The target is a bacterial protein containing a DUF6917 domain. Its binding site combines an exposed strand edge, a neighbouring patch of aliphatic and aromatic side chains, and flanking loops that offer hydrogen-bond partners.

Target sequence: MGDPYKTGMFKGVNPYVRKKPLKGKIIVVLDGKYEERGLKLIVQPSRCIKVGEVHELIITDEARGPGDIVNRIAYVGFFEVKESAVIVSGDEVKINGRVVGKIAGYDETHMPNHYNIVVNAPELVTGNEMGIELDSEIVIG

Starting binder, an 80-residue miniprotein: QDVTLRVRRLGDNRYRVEIPEIGRSVDVTATQVGDDRVNPIIHADFDLPADLALAIRKSVKKAKLKGEDITARYRVDNLN

This is the structural model for those sequences.
Amino acid sequence: MGDPYKTGMFKGVNPYVRKKPLKGKIIVVLDGKYEERGLKLIVQPSRCIKVGEVHELIITDEARGPGDIVNRIAYVGFFEVKESAVIVSGDEVKINGRVVGKIAGYDETHMPNHYNIVVNAPELVTGNEMGIELDSEIVIG
Amino acid sequence: QDVTLRVRRLGDNRYRVEIPEIGRSVDVTATQVGDDRVNPIIHADFDLPADLALAIRKSVKKAKLKGEDITARYRVDNLN
């Protein structure tokens, strides 16, 4: 019996197809970029995220996935979770209804404080450059 | 761990937050968007723990609404 996620996907059924989206609101906007950050994304493609947790959103233009190292990043912000969900690599991320990108994976350097949720996007754009504000809505999945 | 946030105004909705326990400072742009609401943008080129980012937001909001420099102390669970 292997990893539950792999077992489900091996049978051609994605167990995350019917999951509800995660919803939250931006509580801190960030403005910064880094060229050689060295984020190590965990090998697991999913995380259970609960109401009340605060997590960080980060963008990369490197098209990475679980288990990868991410170097070029832009900081987007911190958000507070308002509706719990399981989030999965490949889930679409929207802020104020606009697509930011798709989840690449997670960095756990700051756990148990927060996840760094890393998102693949075509360009490095910070939260400030996106024009997001306090209480901007975030939806994942 | 306790951290000290020394907030001083630089002008034009700009603040500097010095954090002696980590030997770092960050600049914050904070605009008032209502009677008691402040929209903060933290300009940092390094990762911040979530608790620290929230403490920075809280301290700058206090400084902005009071119109004066402040020093505040906060408990932060994880400092890198």

Nothing here has been assayed; all structures and effects on binding are computed predictions.

The binder's fourth strand pairs with the target's strand edge, joining the backbone of its Ile42 and Ala44 to target Val29 and Asp31. A loop then passes target Tyr75 and leads into the binder's helix, which sets Ala50 and Ala53 against target Phe78. Each design is made from the best one so far, called the reference, beginning with this binder.

The Val38Leu, Asn39Tyr and Arg57Leu design, set against the reference, is predicted to be a far weaker binder. In the reference, strand residue Val38 grazes target Leu134, while Asn39 and the helix residue Arg57 hydrogen-bond to the target backbone at Leu134 and Ile27, respectively. The edits replace both polar side chains, which may be costly, but the variant has no reliable pose and no single edit can be blamed.

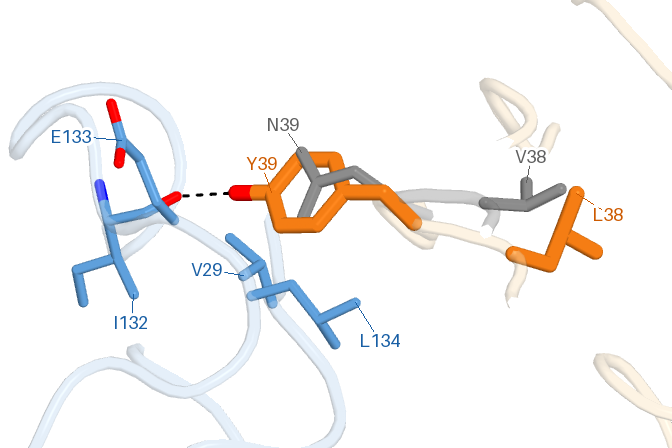
Asn39Tyr and Val38Leu near target Val29, Glu133 and Leu134, with old side chains in gray, new ones in orange and target residues in blue. Here and below, any dashes link polar atoms that lie close in one sampled model; the text goes by what most predictions agree on, which may be fewer bonds.

Predicted binding after Asp47Gly and Thr71Ser is greatly improved, and both edits pass into the reference. Binder Asp47, in the loop, forms a salt bridge with target Arg37 and a hydrogen bond with Tyr75, but also lies near the like charge of target Glu56. Glycine only brushes this surface. Relief of that repulsion, or added backbone freedom, plausibly outweighs the lost bonds. Position 71, in the fifth strand, makes no lasting contact before or after, although the two edits are not tested apart.

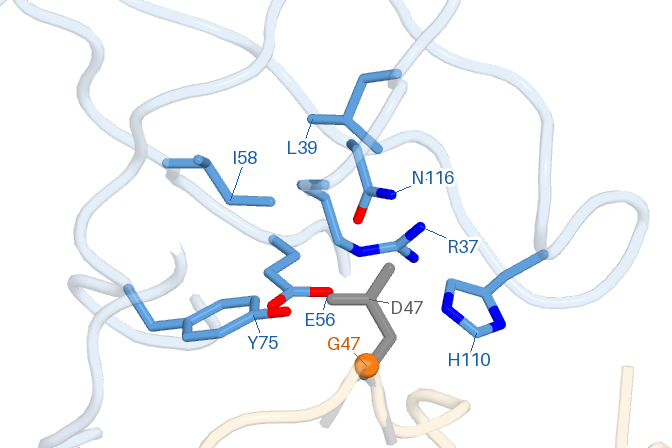
Asp47Gly among target Arg37, Glu56, Tyr75 and His110.

The Ala50Gly and Asp51Glu design is expected to bind much more weakly than the reference. Binder Ala50 nestles against target Val54, Phe78 and His114; glycine keeps the backbone hydrogen bonds but gives up this packing. Next to it in the helix, Glu51 still touches target Asn113, now bonding through its backbone. The bond from binder Ala44 to target Asp31 also disappears. An emptied hydrophobic niche is a reasonable explanation, though either edit could contribute.

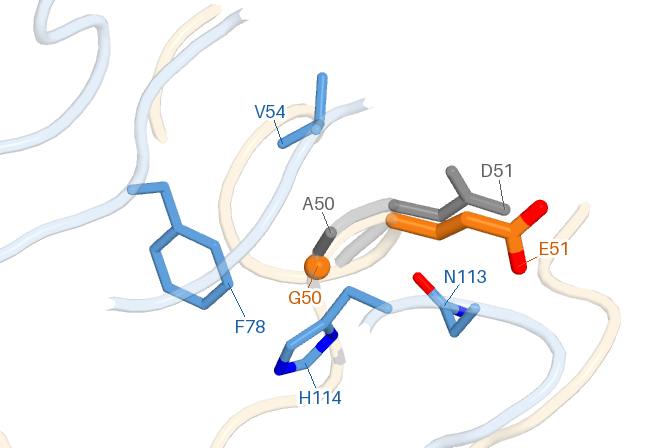
Ala50Gly and Asp51Glu beside target Val54, Phe78, Asn113 and His114.

For Asn39His, modelled binding deteriorates sharply relative to the reference. The binder's asparagine rests against target Glu133 and hydrogen-bonds to the backbone of Leu134. Histidine can make similar bonds with a larger, differently shaped side chain, but this design cannot be placed on the target with confidence, so its contacts offer no explanation.

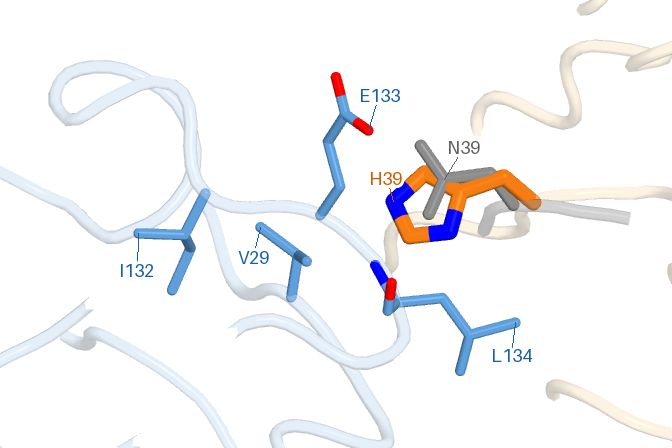
Asn39His, overlaid on the reference pose, near target Val29, Glu133 and Leu134.

The Phe46Asp design is predicted to be about as good a binder as the reference, and the edit is not kept. Binder Phe46, in the loop, only skims target Tyr75, and aspartate makes similarly faint contact with target Tyr34, Arg37 and Tyr75. The exchange apparently sacrifices little packing and gains no steady salt bridge.

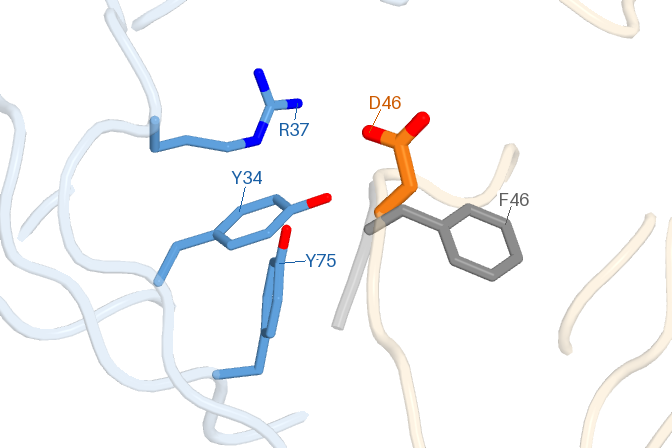
Phe46Asp beside target Tyr34, Arg37 and Tyr75.

Computed binding after Asn39Val and Ala53Ser is greatly reduced. Valine has no polar group to maintain the bond from binder position 39 to the backbone of target Leu134. In the helix, Ser53 contacts target Val28 and Phe78, placing a hydroxyl in nonpolar surroundings. Either change could be unfavorable, and new contacts from binder Arg57 and Asn78 evidently do not compensate.

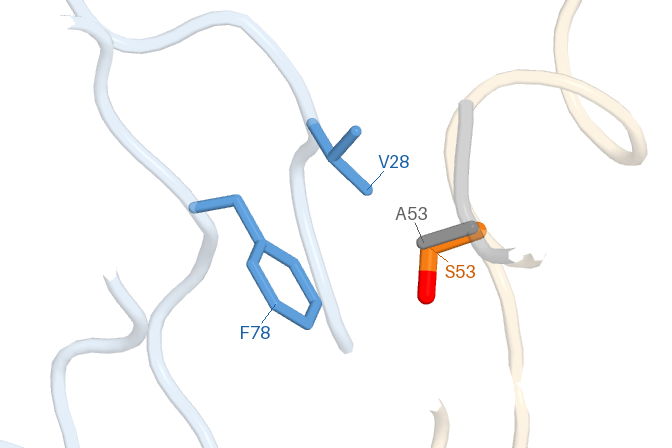
Ala53Ser beside target Val28 and Phe78.

The Ala44Tyr and Ala53Ser design is expected to show far weaker binding than the reference. Binder Tyr44 preserves the strand pairing with target Asp31 and adds packing against Leu30 and Tyr75, while Ser53 stays against target Phe78. Elsewhere, binder Asp51 loses its bond to target Asn113, and binder Leu54 leaves target Ile27. The bulky ring may displace the helix, but serine, present in two poorly faring designs, is also suspect.

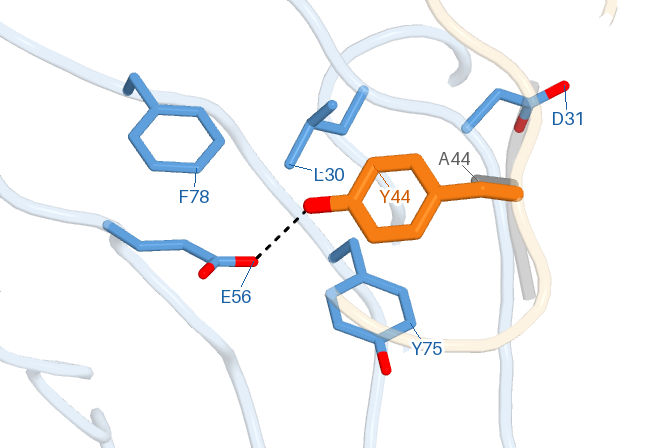
Ala44Tyr among target Leu30, Asp31, Tyr75 and Phe78.

With Phe46Val and Leu48Thr, predicted binding falls far below that of the reference. Both original loop residues touch the target lightly, Phe46 at Tyr75 and Leu48 at Glu56, Phe78, His110 and His114. Valine and threonine branch close to the backbone and might reshape the turn into the helix. With no dependable pose for the variant, that remains conjecture.

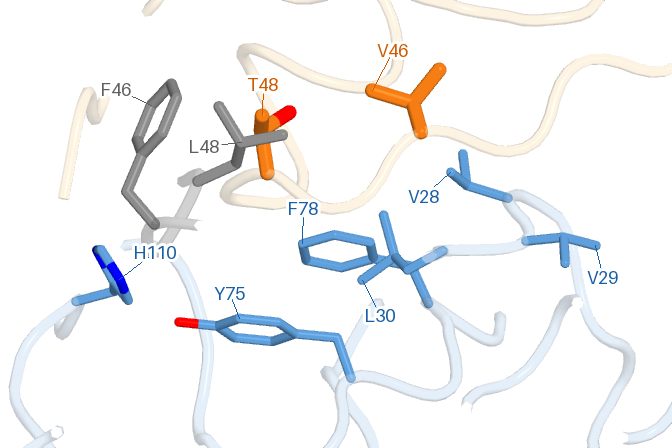
Leu48Thr and Phe46Val, overlaid on the reference pose, near target Leu30, Tyr75, Phe78 and His110.

The Ala53Leu design, compared with the reference, is modelled as a much weaker binder. Both side chains lie against target Phe78, so the contacts alone do not account for the loss. Leucine suits an aromatic surface chemically, which points to size as the difficulty: the helix probably approaches so closely that there is room for little more than a methyl group.

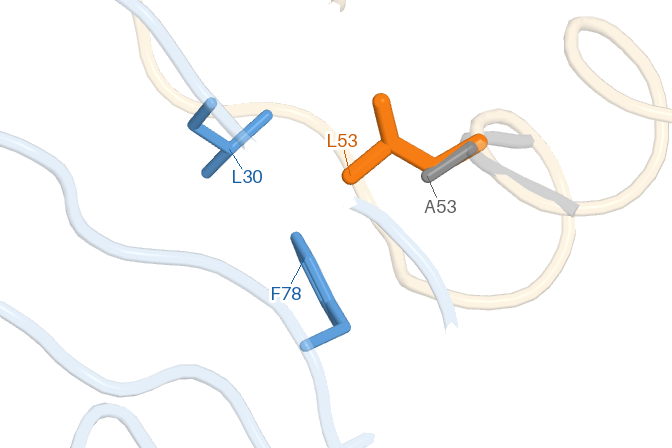
Ala53Leu beside target Leu30 and Phe78.

Binding after Arg57Gln is predicted to be reduced. Glutamine retains the hydrogen bond from the binder's helix to the backbone of target Ile27, but nearby packing shifts. Target Val28 loses binder Ile42 and gains Leu54, while binder Pro40 meets target Leu134. Arginine's length or charge thus seems to supply something beyond the hydrogen bond itself.

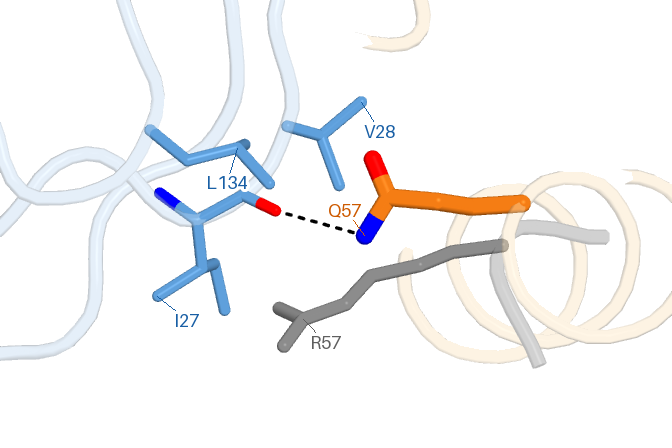
Arg57Gln near target Ile27, Val28 and Leu134.

The Pro40Ala design is expected to bind more strongly than the reference, and takes its place. Proline, in the binder's fourth strand, scarcely reaches target Val29 and lacks the amide hydrogen used in strand pairing. Alanine supplies that hydrogen, and a backbone bond to Val29 appears, along with packing of binder Asn39 against target Leu134. The gain most likely comes from extending the paired strands, an example of a side-chain edit acting through the main chain.

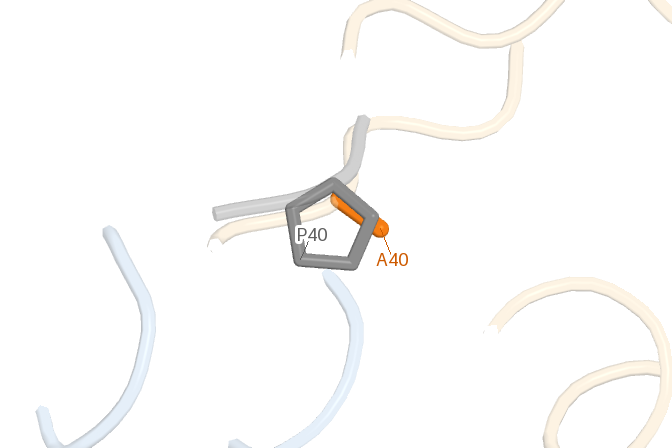
Pro40Ala in the binder, with no target residue near enough to be drawn.

For Asp45Met with Gly47Met, computed binding deteriorates steeply. In the reference loop, Asp45 lightly touches target Lys33, Tyr34 and Tyr75, and Gly47 now makes a backbone hydrogen bond to Tyr75. The variant yields no trustworthy pose. Two long nonpolar side chains may suit this rather polar region poorly, or the loop may need the flexibility of glycine.

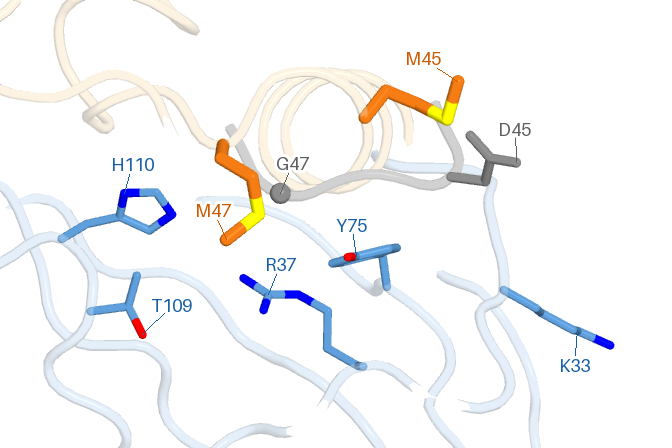
Asp45Met and Gly47Met, overlaid on the reference pose, near target Lys33, Arg37, Tyr75 and His110.

The Asn39His, Lys66Ala and Asp77Arg design, set against the reference, is a stronger binder in the prediction, and all three edits are carried forward. Binder His39 keeps the bond to the backbone of target Leu134 and adds packing against Val29. Helix position 66 has no steady target contact in either form. In the binder's tail, Asp77 hardly touches target Asn113, whereas arginine lies against it and hydrogen-bonds to the backbone of Pro112 and Asn113. Other contacts rearrange: binder Val33 meets target Leu134, while binder Ala44 and Ala50 lose backbone bonds to target Asp31 and Asn113, respectively.

Asn39His fares badly alone in the earlier design, so its effect appears to depend on context. The adjacent Ala40 may now accommodate it, or Arg77 may offset its cost; these designs cannot distinguish the two.

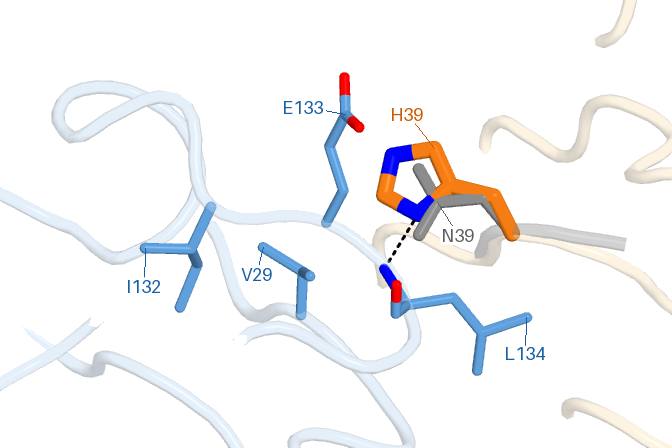
Asn39His beside target Val29, Ile132, Glu133 and Leu134.

Modelled binding after Leu48His is reduced. Histidine makes the same glancing contacts as leucine with target Glu56, Phe78, His110 and His114, but binder Arg77 and Asn78 both lose interactions with target Asn113. A more polar residue in this loop may unsettle the binder's tail, suggesting that Leu48 serves mainly as structural support.

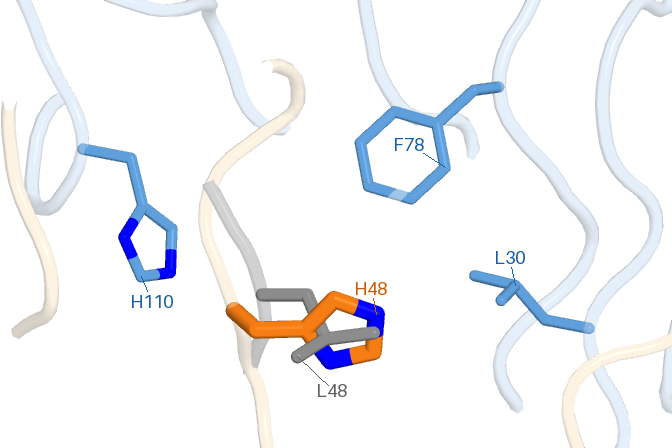
Leu48His near target Leu30, Phe78 and His110.

Phe46Asp, made on the present reference, is expected to weaken binding. The aspartate only grazes target Arg37 and Tyr75. Binder Ala44 and Ala50 recover their backbone bonds, but Arg77 loses its bonds to target Pro112 and Asn113. An edit that is neutral in the earlier setting may be costly here because there are now Arg77 contacts to disturb.

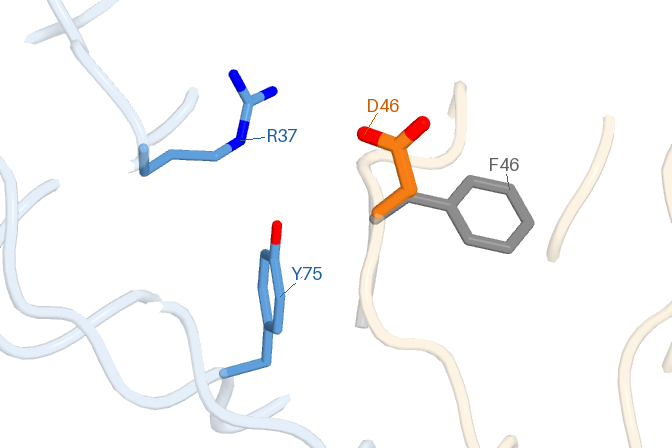
Phe46Asp near target Arg37 and Tyr75.

With Ile41Tyr, predicted binding deteriorates greatly relative to the reference. Binder Ile41 sits within the paired strand and fits against target Val29 and Asn128. Isoleucine favors strand geometry, and the longer aromatic side chain may not fit the same space, although no confident placement is available to confirm a clash.

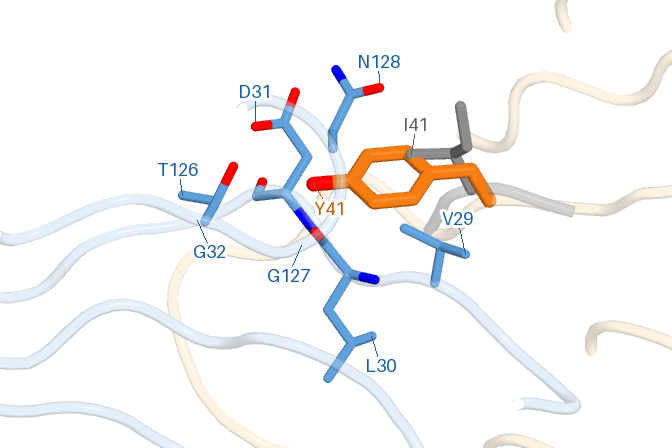
Ile41Tyr, overlaid on the reference pose, near target Val29, Asp31 and Asn128.

The best design overall carries Asn39His, Pro40Ala, Asp47Gly, Lys66Ala, Thr71Ser and Asp77Arg. It is predicted to bind far better than the starting binder, with a confidently modelled interface.

Final sequence: QDVTLRVRRLGDNRYRVEIPEIGRSVDVTATQVGDDRVHAIIHADFGLPADLALAIRKSVKKAKLAGEDISARYRVRNLN

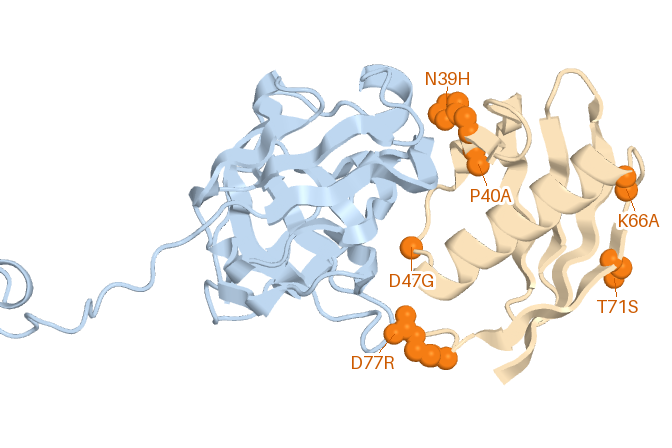
The whole final complex, with the target in pale blue, the binder in pale orange and side chains that differ from the start as orange spheres.

For this target, the predictions favor a binder strand that pairs with target Val29 and Asp31 through positions 40 and 42, with alanine in preference to proline at 40 and isoleucine in preference to tyrosine at 41. Binder position 39 appears to need a hydrogen-bonding side chain that reaches the backbone of target Leu134: asparagine or, in a suitable context, histidine. In the helix, they favor alanines at 50 and 53 against target Phe78, and arginine at 57 beside target Ile27.

In the binder's loops, the best-faring designs have glycine at 47, keep Phe46 and Leu48, and reach the backbone of target Pro112 and Asn113 with Arg77, although neither the glycine nor the arginine is tested alone. The predictions argue against an acidic side chain near target Glu56, added bulk or polarity where the helix meets target Phe78, and treating a lightly contacting loop residue as free to change.